# Designing a minibinder against an AP2/ERF domain-containing protein

The surface this binder covers is a group of short strands and loops, where aromatic and aliphatic side chains lie among lysines and arginines, with a smaller patch from later in the chain alongside. It belongs to an AP2/ERF domain-containing protein from Oscillatoriales. All structures and outcomes here come from computation, and no affinity has been measured.

Target sequence: MSKEILITRGQVVIVDEQDYEELSKHKWYLIDGFAARTIKKDGKRTTVYMHRVIMDAPMGVSVYHINHNKLDNRRENLRLVKGSARMHRRPSVKHSSKYRGVYWCKDKRKWIAEIKVYKKQIRLGRFDVEKDAAVAYDEAARKYYGSLARTNFTMNNIEVVEDPSM

Starting binder, a helical chain of 87 residues: DEEELERIMKKFFKKFLSRFKDYYKEIKKNPELAEFVLDRLINAFIKLWIKSGEEEGEEDDDEEFEEIAKIQELLERIFRKFLREIQ

The predicted pose of the binder on its target:
């Protein structure tokens, strides 16, 4: 059985009934798509994430959501991942393209174009020519982000605090 | 204290949004894009506010929640007002 906890910005987080009573002793807010709260520890503000509390994650160990819904905090949807392996993993190899969203696929011997839109990874295709993949990325970026798109050609860079490849 | 927080938030808001001034019309017209920008604005400010590091003691988190919830609500109101007023 599951229960919902209301958080800020009109969102709810789903938890197991067994966790509901303890978690509900506190109020939670939305940040980075997660349910979180802030405590003062050693005179400093510290962010406490609900999914980490549920799984009792030690320092250096990440918790990830199997179904990719960051507000589904049922234990069946949460998995501990060793942080050193996950944290040192790079999203692209050093021989990746200089173009945004473009990667070399060694197995297929083709360039791949991918774009991440609102937490969804979309494969745009495989290409023999690196620049063709870059153009495909730019077209998709303009489709989803319009003038805010950060493109490879005729750059309309948007100064957002985060790297879009995250 | 509340007046100072609001002043800081408005200054941050203006600086954050100034980077997008060539795109205001598109942000206004596209609800998904507006929500994306709003999420980035709120997350950026909250992270800075958490890191400000001027507090003493180890107090209950209810006070922190109320401040964070108020900040999120106020930034959203400022953002929505801004979108209504641009042409």
């Amino acid at each position: 059985m599951s229960k919902e906890i209301l958080i800020t910005r009109g969102q709810v987080v789903i938890v197991d009934e067994q966790d509901y009573e303890e978690l509900s002793k506190h109020k939670w807010y939305l940040i980075d798509g997660f349910a979180a709260r802030t405590i003062k520890k050693d005179g400093k503000r510290t962010t406490v994430y609900m999914h980490r509390v549920i799984m009792d994650a030690p320092m250096g160990v990440s918790v990830y959501h199997i179904n990719h819904n960051k507000l589904d905090n049922r234990r069946e949807n949460l998995r501990l991942v060793k942080g050193s392996a996950r944290m040192h993993r790079r999203p692209s190899v050093k021989h990746s393209s200089k173009y945004r969203g473009v990667y070399w696929c060694k197995d297929k011997r083709k360039w791949i174009a991918e774009i991440k839109v609102y937490k969804k990874q979309i494969r745009l295709g495989r290409f023999d020519v690196e620049k063709d993949a870059a153009v495909a990325y730019d077209e998709a970026a303009r489709k989803y982000y319009g003038s805010l798109a950060r493109t490879n050609f005729t750059m309309n860079n948007i100064e957002v605090v985060e790297d879009p490849s995250m | 204290d509340e007046e100072e927080l609001e002043r800081i938030m408005k200054k941050f808001f203006k600086k954050f949004l100034s980077r997008f001034k060539d795109y205001y019309k598109e942000i206004k017209k596209n609800p998904e894009l507006a929500e994306f920008v709003l999420d980035r604005l709120i997350n950026a400010f909250i992270k800075l506010w958490i890191k400000s590091g001027e507090e003493e003691g180890e107090e209950d988190d209810d006070e922190e929640f109320e401040e964070i919830a108020k900040i999120q609500e106020l930034l959203e109101r400022i953002f929505r007002k801004f979108l209504r007023e641009i042409q």

The binder's helices 3 and 4, and the loop between them, make most of the initial contacts. Each mutant is built on the best design so far and compared with it. All mutations are in the binder.

## Helix 3 and the target's Ile31, Asp32 and Arg45

What do Phe36Ile, Ile46Arg and Gly53Asn do together? Phe36 grazes target Tyr118, Ile46 rests against target Ile31, and Gly53 brushes target Arg45. Predicted affinity decreases sharply, and the mutant cannot be placed reliably. Putting a charge against hydrophobic Ile31 is a plausible cause, though it is not tested alone.

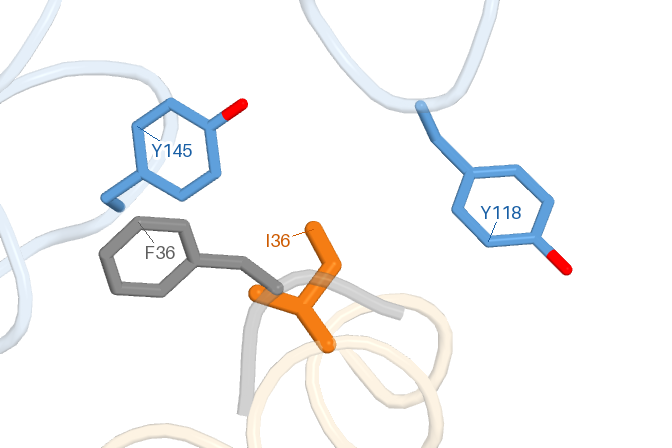
Phe36Ile near target Tyr118 and Tyr145, with the old side chain gray, the new one orange and target residues blue. Here and below, any dashes link polar atoms that lie close in one sampled model; a bond that most other predictions lack is treated as absent in the text.

How does the binder respond to Tyr23Leu, Lys47Arg, Ala69Glu and Ile78Phe? Lys47 forms a salt bridge with target Asp32, Ala69 just reaches target Thr8, and the other two make no lasting contact. The modelled interface deteriorates. Arg47 keeps the bridge, Leu23 meets target Leu148 and Glu69 meets target Thr8. Binder Glu66, however, loses its salt bridge to target Lys27, which may offset the gains.

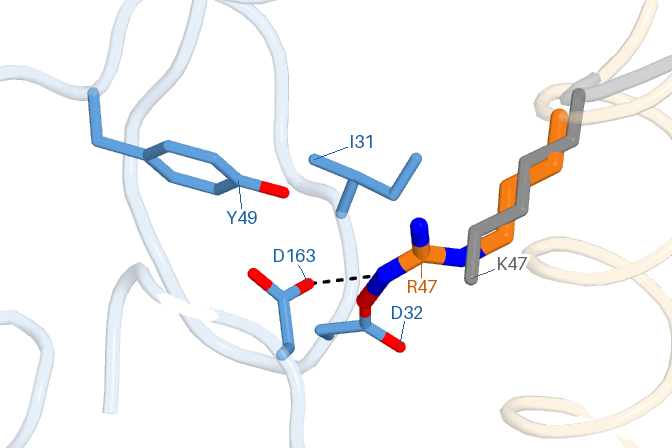
Lys47Arg with target Ile31, Asp32, Tyr49 and Asp163, the old binder laid onto the new pose.

What follows from Arg19Phe, Trp49Tyr and Ala69Thr? Trp49 lies against target Arg45 and shares a backbone hydrogen bond with it, Ala69 grazes target Thr8, and Arg19 has no steady partner. This mutant is predicted to bind worse. Thr69 settles against Thr8, but Tyr49 hardly reaches Arg45. Tryptophan's larger ring probably suits the long arginine side chain better.

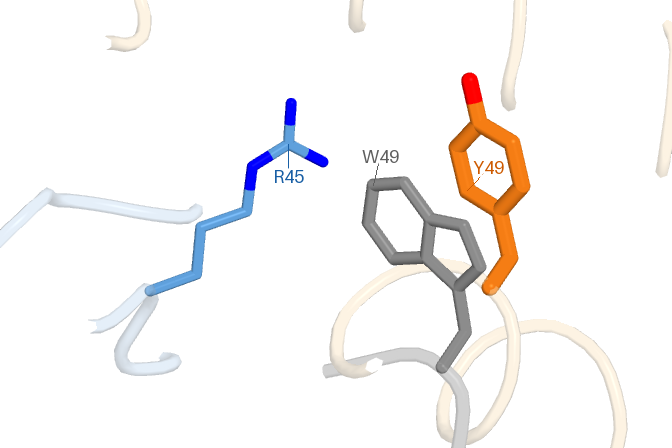
Trp49Tyr beside target Arg45.

## Helix 4 and the target's Lys27 to Tyr29

What happens with Glu26Gln and Phe65Glu? Glu26 has no regular contact, while Phe65 nestles among target Thr8, Lys27, Trp28 and Tyr29. Predicted affinity is far lower, and no dependable binding position emerges. A carboxylate is probably a poor substitute for a ring in this partly aromatic site.

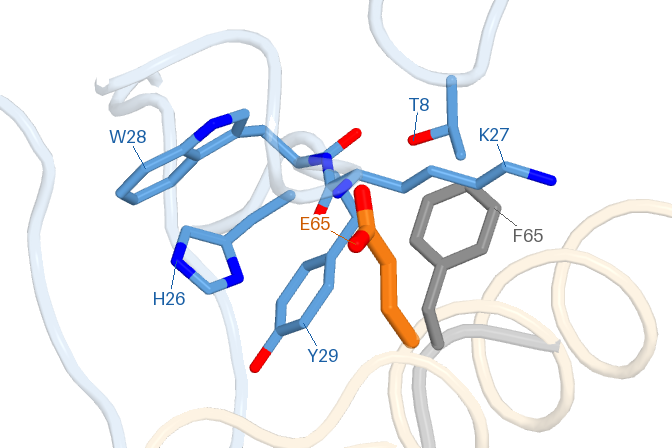
Phe65Glu laid onto the earlier pose, with target Thr8, His26, Lys27, Trp28 and Tyr29.

And with Glu58Asp and Phe65Leu? Glu58 only skims target Lys40, and Phe65 occupies the site just described. The pair is predicted to weaken binding greatly, again leaving the placement uncertain. Leucine is hydrophobic but smaller and not flat, so the site may need the ring's shape as well as its nonpolar character.

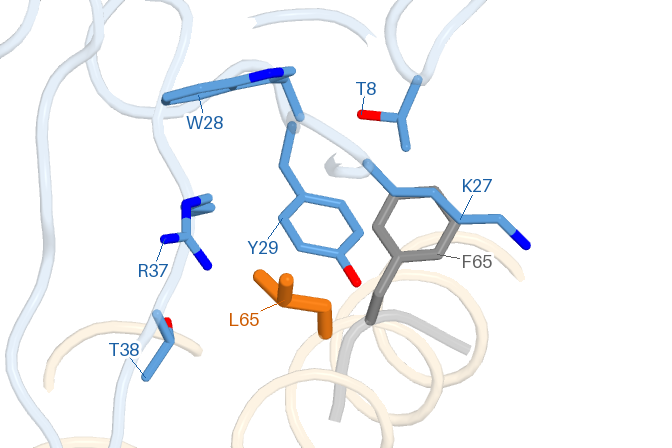
Phe65Leu with target Thr8, Lys27, Trp28, Tyr29, Arg37 and Thr38.

What is the effect of Glu26Tyr, Leu38Phe, Arg40Tyr and Glu66Phe? Glu66 pairs with target Lys27, Leu38 brushes target Arg9, and Glu26 and Arg40 have no stable partners. The modelled interface deteriorates severely, with no trustworthy arrangement of the chains. Removing the charge pair may contribute, but the effects of these aromatic replacements cannot be separated.

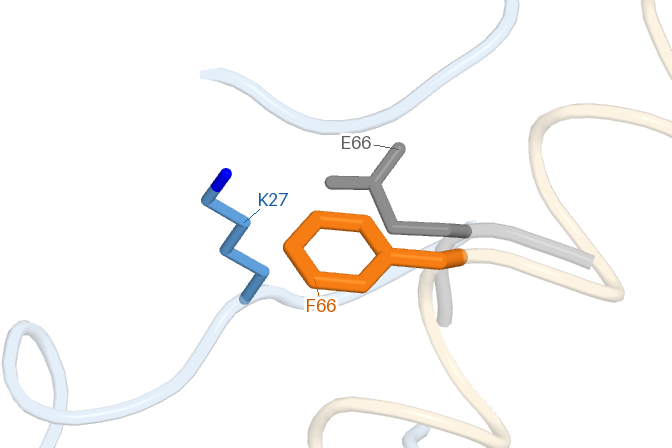
Glu66Phe laid onto the earlier pose, beside target Lys27.

## Around the target's Leu148, Tyr118 and Arg9

How do Phe20Tyr and Glu56Met fare? Phe20 leans on target Leu148, and Glu56 grazes target Lys40. Predicted affinity stays about the same, and the mutations are not kept. Neither new residue holds a contact, while binder Gln72 gains one with target Arg9. The lost contacts seem to contribute little.

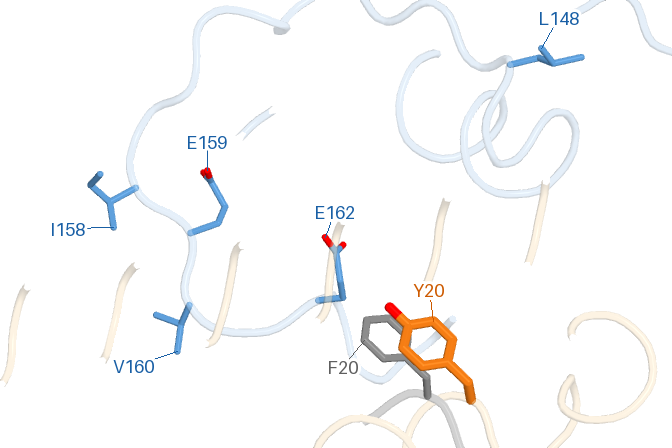
Phe20Tyr with target Leu148, Ile158, Glu159, Val160 and Glu162.

What about Phe36Tyr with Asp39Ser? Phe36 lightly touches target Tyr118, and Asp39 makes a salt bridge with target Arg9. The mutant is predicted to bind far worse, and its position on the target is unresolved. It gives up a charge pair and adds a hydroxyl to the ring, but this result cannot show whether either or both are responsible.

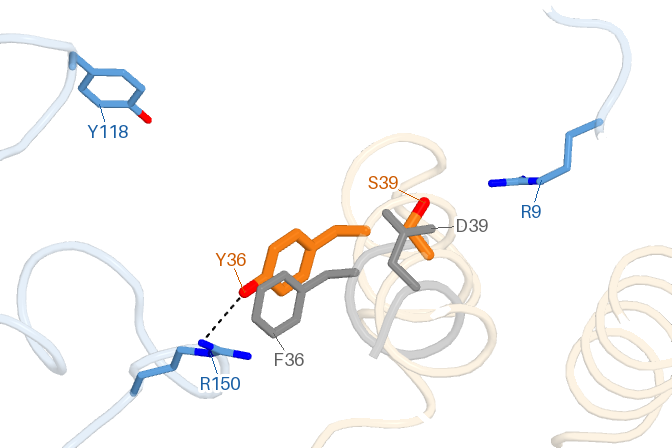
Phe36Tyr and Asp39Ser with target Arg9, Tyr118 and Arg150.

## The acidic loop and the start of helix 4

What do Arg19Lys and Glu64Val bring? Arg19 makes no lasting contact, whereas Glu64 lies against target Thr38, Lys40 and Arg45 and forms a salt bridge with the last. Predicted affinity increases greatly, and this becomes the best design so far.

Lys19 still has no partner, and Val64 touches only Thr38. Binder Glu59 takes over the bridge to Arg45, while binder Glu54 reaches target Lys44 and Gln72 reaches target Arg9. The likely explanation is that compact valine fits against the threonine and leaves the loop to supply the charge. A salt bridge can be given up if another residue provides it.

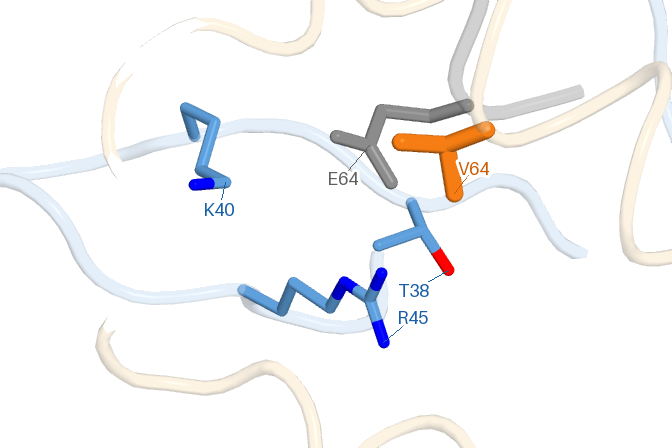
Glu64Val with target Thr38, Lys40 and Arg45.

Where do Phe36Arg, Asp60Thr and Asp62Glu lead? Phe36 now rests on target Tyr145, and neither aspartate has a steady partner. The modelled interface improves, so all three mutations are carried forward. Arg36 and Thr60 hold no contact, Glu62 just reaches target Lys27, and binder Glu54 loses its hold on target Lys44. These contacts do not explain the gain.

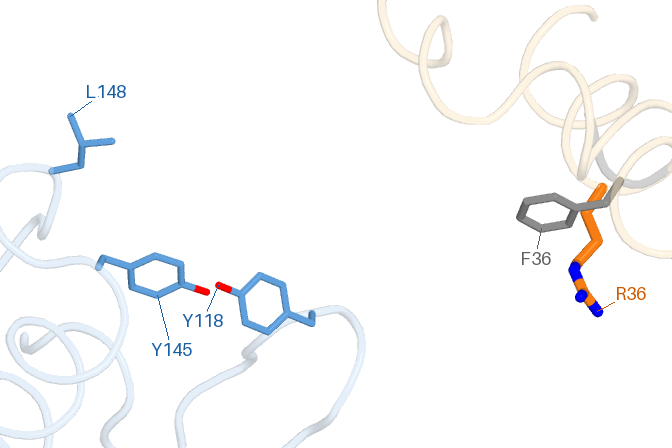
Phe36Arg with target Tyr118, Tyr145 and Leu148.

What comes of Tyr23Gln, Val64Ala and Phe65Asp? Tyr23 has no regular contact, Val64 sits against target Thr38, and Phe65 fills its site by target Trp28 and Tyr29. Predicted affinity decreases steeply. Asp65 leaves that site to pair with target Arg37, which binder Asp61 gives up. Ala64 touches target Arg45, and binder Trp49 loses its backbone hydrogen bond. As with the other replacements of Phe65, the missing ring is the likeliest cause, although it is never changed alone.

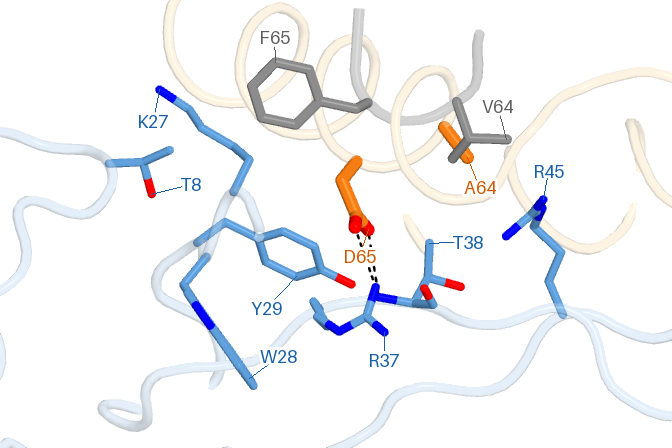
Phe65Asp and Val64Ala with target Thr8, Lys27, Trp28, Tyr29, Arg37, Thr38 and Arg45.

How do Ile50Leu, Glu59Asp, Glu62Met and Ile68Met affect the fit? Ile50 lies against target Arg45, Glu59 pairs with it, Glu62 skims target Lys27, and Ile68 rests on target Tyr29. Together they are predicted to weaken binding greatly.

Asp59 keeps the bridge, and Met62 and Met68 meet Lys27 and Tyr29, but Leu50 makes only glancing contacts. In the binder, Trp49 loses its backbone hydrogen bond, Phe65 its contact with Tyr29, and Glu66 its salt bridge. Even conservative changes of shape can apparently unsettle their neighbors.

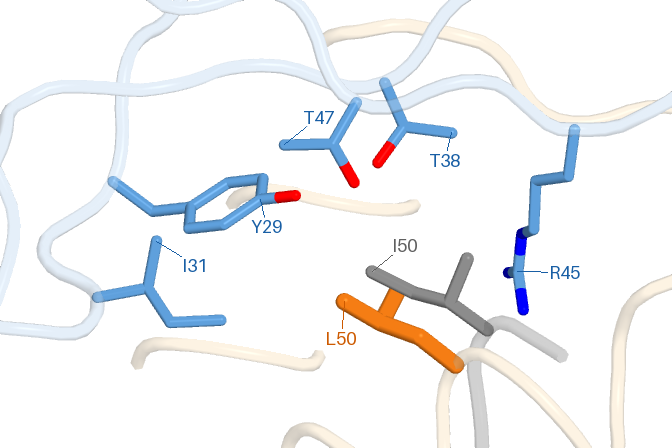
Ile50Leu with target Tyr29, Ile31, Thr38, Arg45 and Thr47.

What do Leu38Asn and Glu59Ile change? Leu38 brushes target Arg9, and Glu59 provides the salt bridge to target Arg45. Predicted affinity is lower, and the binder shifts. Asn38 still brushes Arg9, and Ile59 lies against Arg45, whose charge is now met by binder Glu56. Binder Trp49 loses Arg45 and Ile42 loses Arg9, suggesting that the rearrangement loosens helix 3.

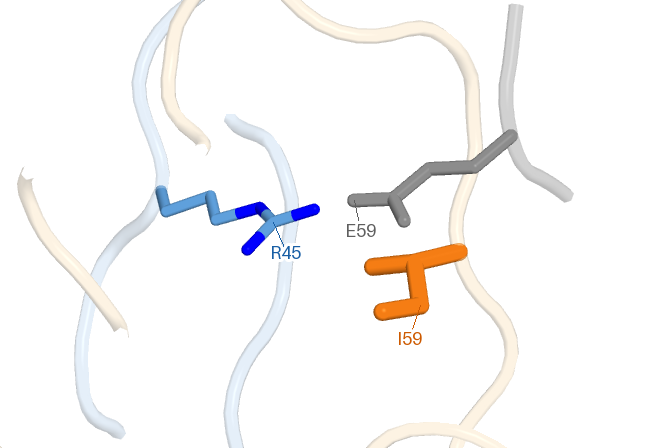
Glu59Ile beside target Arg45.

## The polar contacts of helix 3 and nearby residues

What happens when Asp39Ser comes with Glu54Asp? Asp39 pairs with target Arg9, and Glu54 grazes target Lys44. Predicted affinity is essentially unchanged, so the best design so far stands. Ser39 hydrogen-bonds to Arg9, and Asp54 settles against Lys44. A neutral polar partner seems adequate for Arg9 here, so the earlier result with Phe36Tyr may reflect that mutation or the different background.

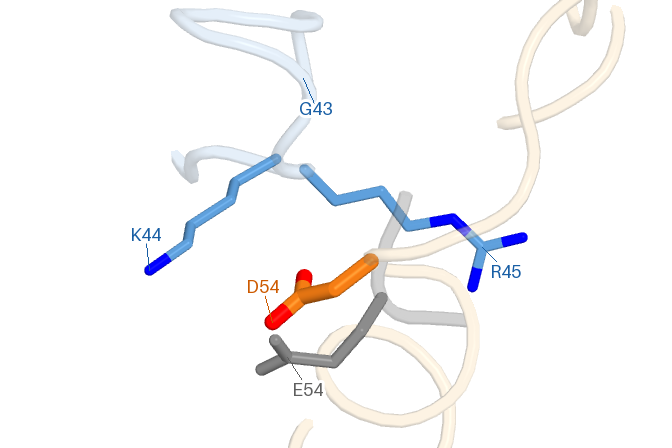
Glu54Asp with target Gly43, Lys44 and Arg45.

How does the binder take Asn43Leu, Lys47Glu and Asp61Glu? Asn43 hydrogen-bonds to target Asp32 and its backbone, and Lys47 pairs with Asp32 while touching target Ile31. Asp61 pairs with target Arg37 and touches target Ile39. The modelled interface deteriorates. Glu61 keeps its bridge and adds a hydrogen bond to target His26. Leu43 touches Ile31 and Asp32 without hydrogen bonds, and Glu47 loses contact. Leaving Asp32 without these polar partners is the probable cost.

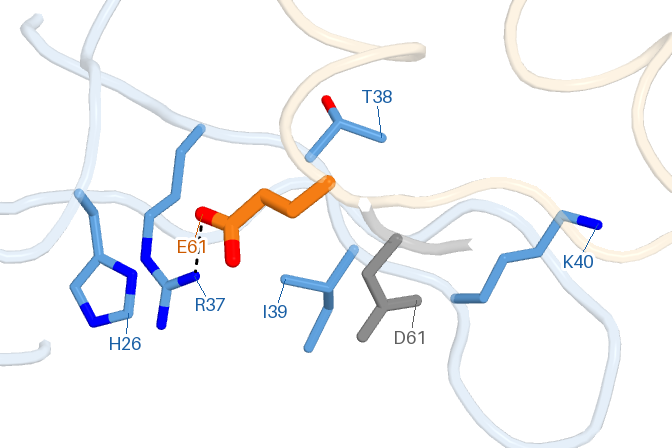
Asp61Glu with target His26, Arg37, Thr38, Ile39 and Lys40.

## The patch around the target's Ser147, and Asp32

What do Met9Leu and Glu32Val do? Neither original residue has a steady partner in the best design so far. The mutant is predicted to bind about as well and is set aside. The new side chains also stay out of contact, which fits the result, while binder Leu38 gains target Arg9 and Lys47 loses target Ile31.

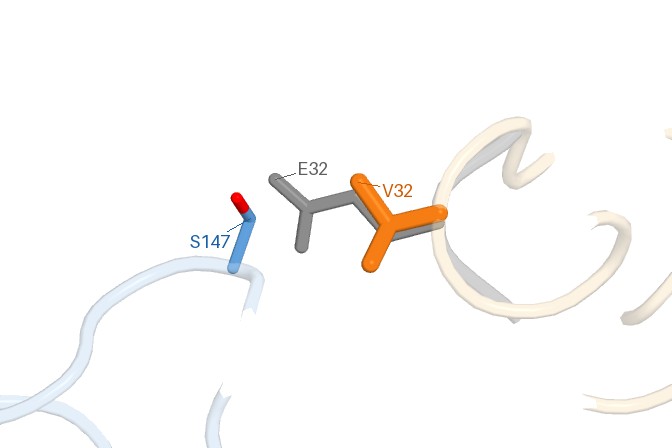
Glu32Val with target Ser147, the old binder laid onto the new pose.

What results from Tyr23Asp, Glu26Tyr and Glu35Gln? Only Glu35 reaches the target, brushing its Arg9. Predicted affinity holds roughly level, and the mutations are not carried forward. Asp23 hydrogen-bonds to target Ser147 and touches target Leu148, Tyr26 meets target Gly146, and Gln35 still brushes Arg9. Extra contacts at this edge do not necessarily help.

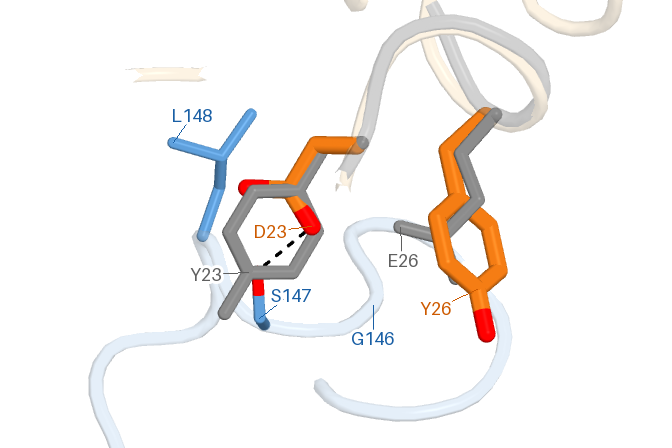
Tyr23Asp and Glu26Tyr with target Gly146, Ser147 and Leu148, the old binder laid onto the new pose.

How do Glu32Val, Asn43Asp, Glu54Asp and Glu73Lys act in combination? Asn43 hydrogen-bonds to target Asp32, Glu54 grazes target Lys44, and Glu32 and Glu73 make no lasting contact. Predicted affinity is higher, and all four are kept.

Asp43 touches target Ile31 and retains the hydrogen bond to Asp32's backbone, despite the like charges. Asp54 meets Lys44, Val32 skims target Val117 and Tyr144, and Lys73 has no partner. Binder Glu26 and Asn30 gain hydrogen bonds to target Ser147 and the Tyr144 backbone, respectively. These may help, but no single mutation can take the credit.

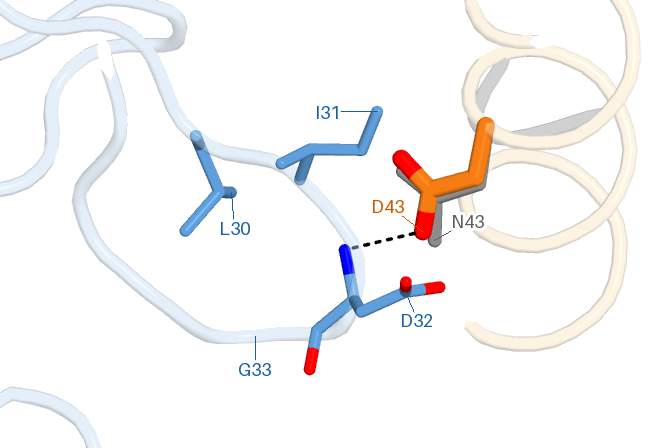
Asn43Asp with target Leu30, Ile31, Asp32 and Gly33, the old binder laid onto the new pose.

## The whole interface

The best design overall carries Arg19Lys, Glu32Val, Phe36Arg, Asn43Asp, Glu54Asp, Asp60Thr, Asp62Glu, Glu64Val and Glu73Lys. It is predicted to bind far better than the starting binder, with a confidently modelled interface in which Arg36 now hydrogen-bonds to target Tyr145.

Final sequence: DEEELERIMKKFFKKFLSKFKDYYKEIKKNPVLAERVLDRLIDAFIKLWIKSGDEEGEETDEEVFEEIAKIQKLLERIFRKFLREIQ

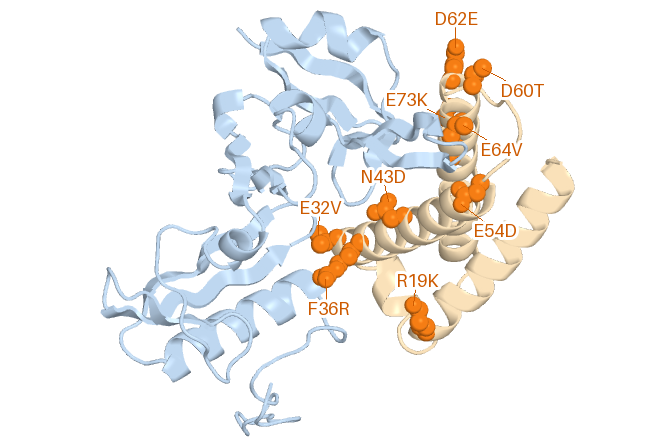
The final complex, with the target pale blue, the binder pale orange and side chains that differ from the start as orange spheres.

## What this target wants from a binder

Because the mutations come in groups, preferences at single positions are inferences. The predictions favor a nonpolar center: binder Phe65 against target Thr8, Lys27, Trp28 and Tyr29, supported by compact Val64 on target Thr38, Ile68 on target Tyr29 and Ile46 on target Ile31. Binder Trp49 and Ile50 cover target Arg45.

Around this center they favor complementary charges: binder Glu59 for target Lys40 and Arg45, Asp61 for target Arg37, Glu66 for target Lys27, and Lys47 for target Asp32. Binder position 39 needs only a polar partner for target Arg9 in the improved background, and position 43 does best with a side chain that can hydrogen-bond to the target's Asp32 backbone.

The predictions argue against replacing the ring at binder position 65, putting a charge at 46, making 47 acidic, or disturbing Trp49's backbone hydrogen bond to target Arg45. Extra contacts near target Ser147 and Leu148 offer no dependable gain by themselves.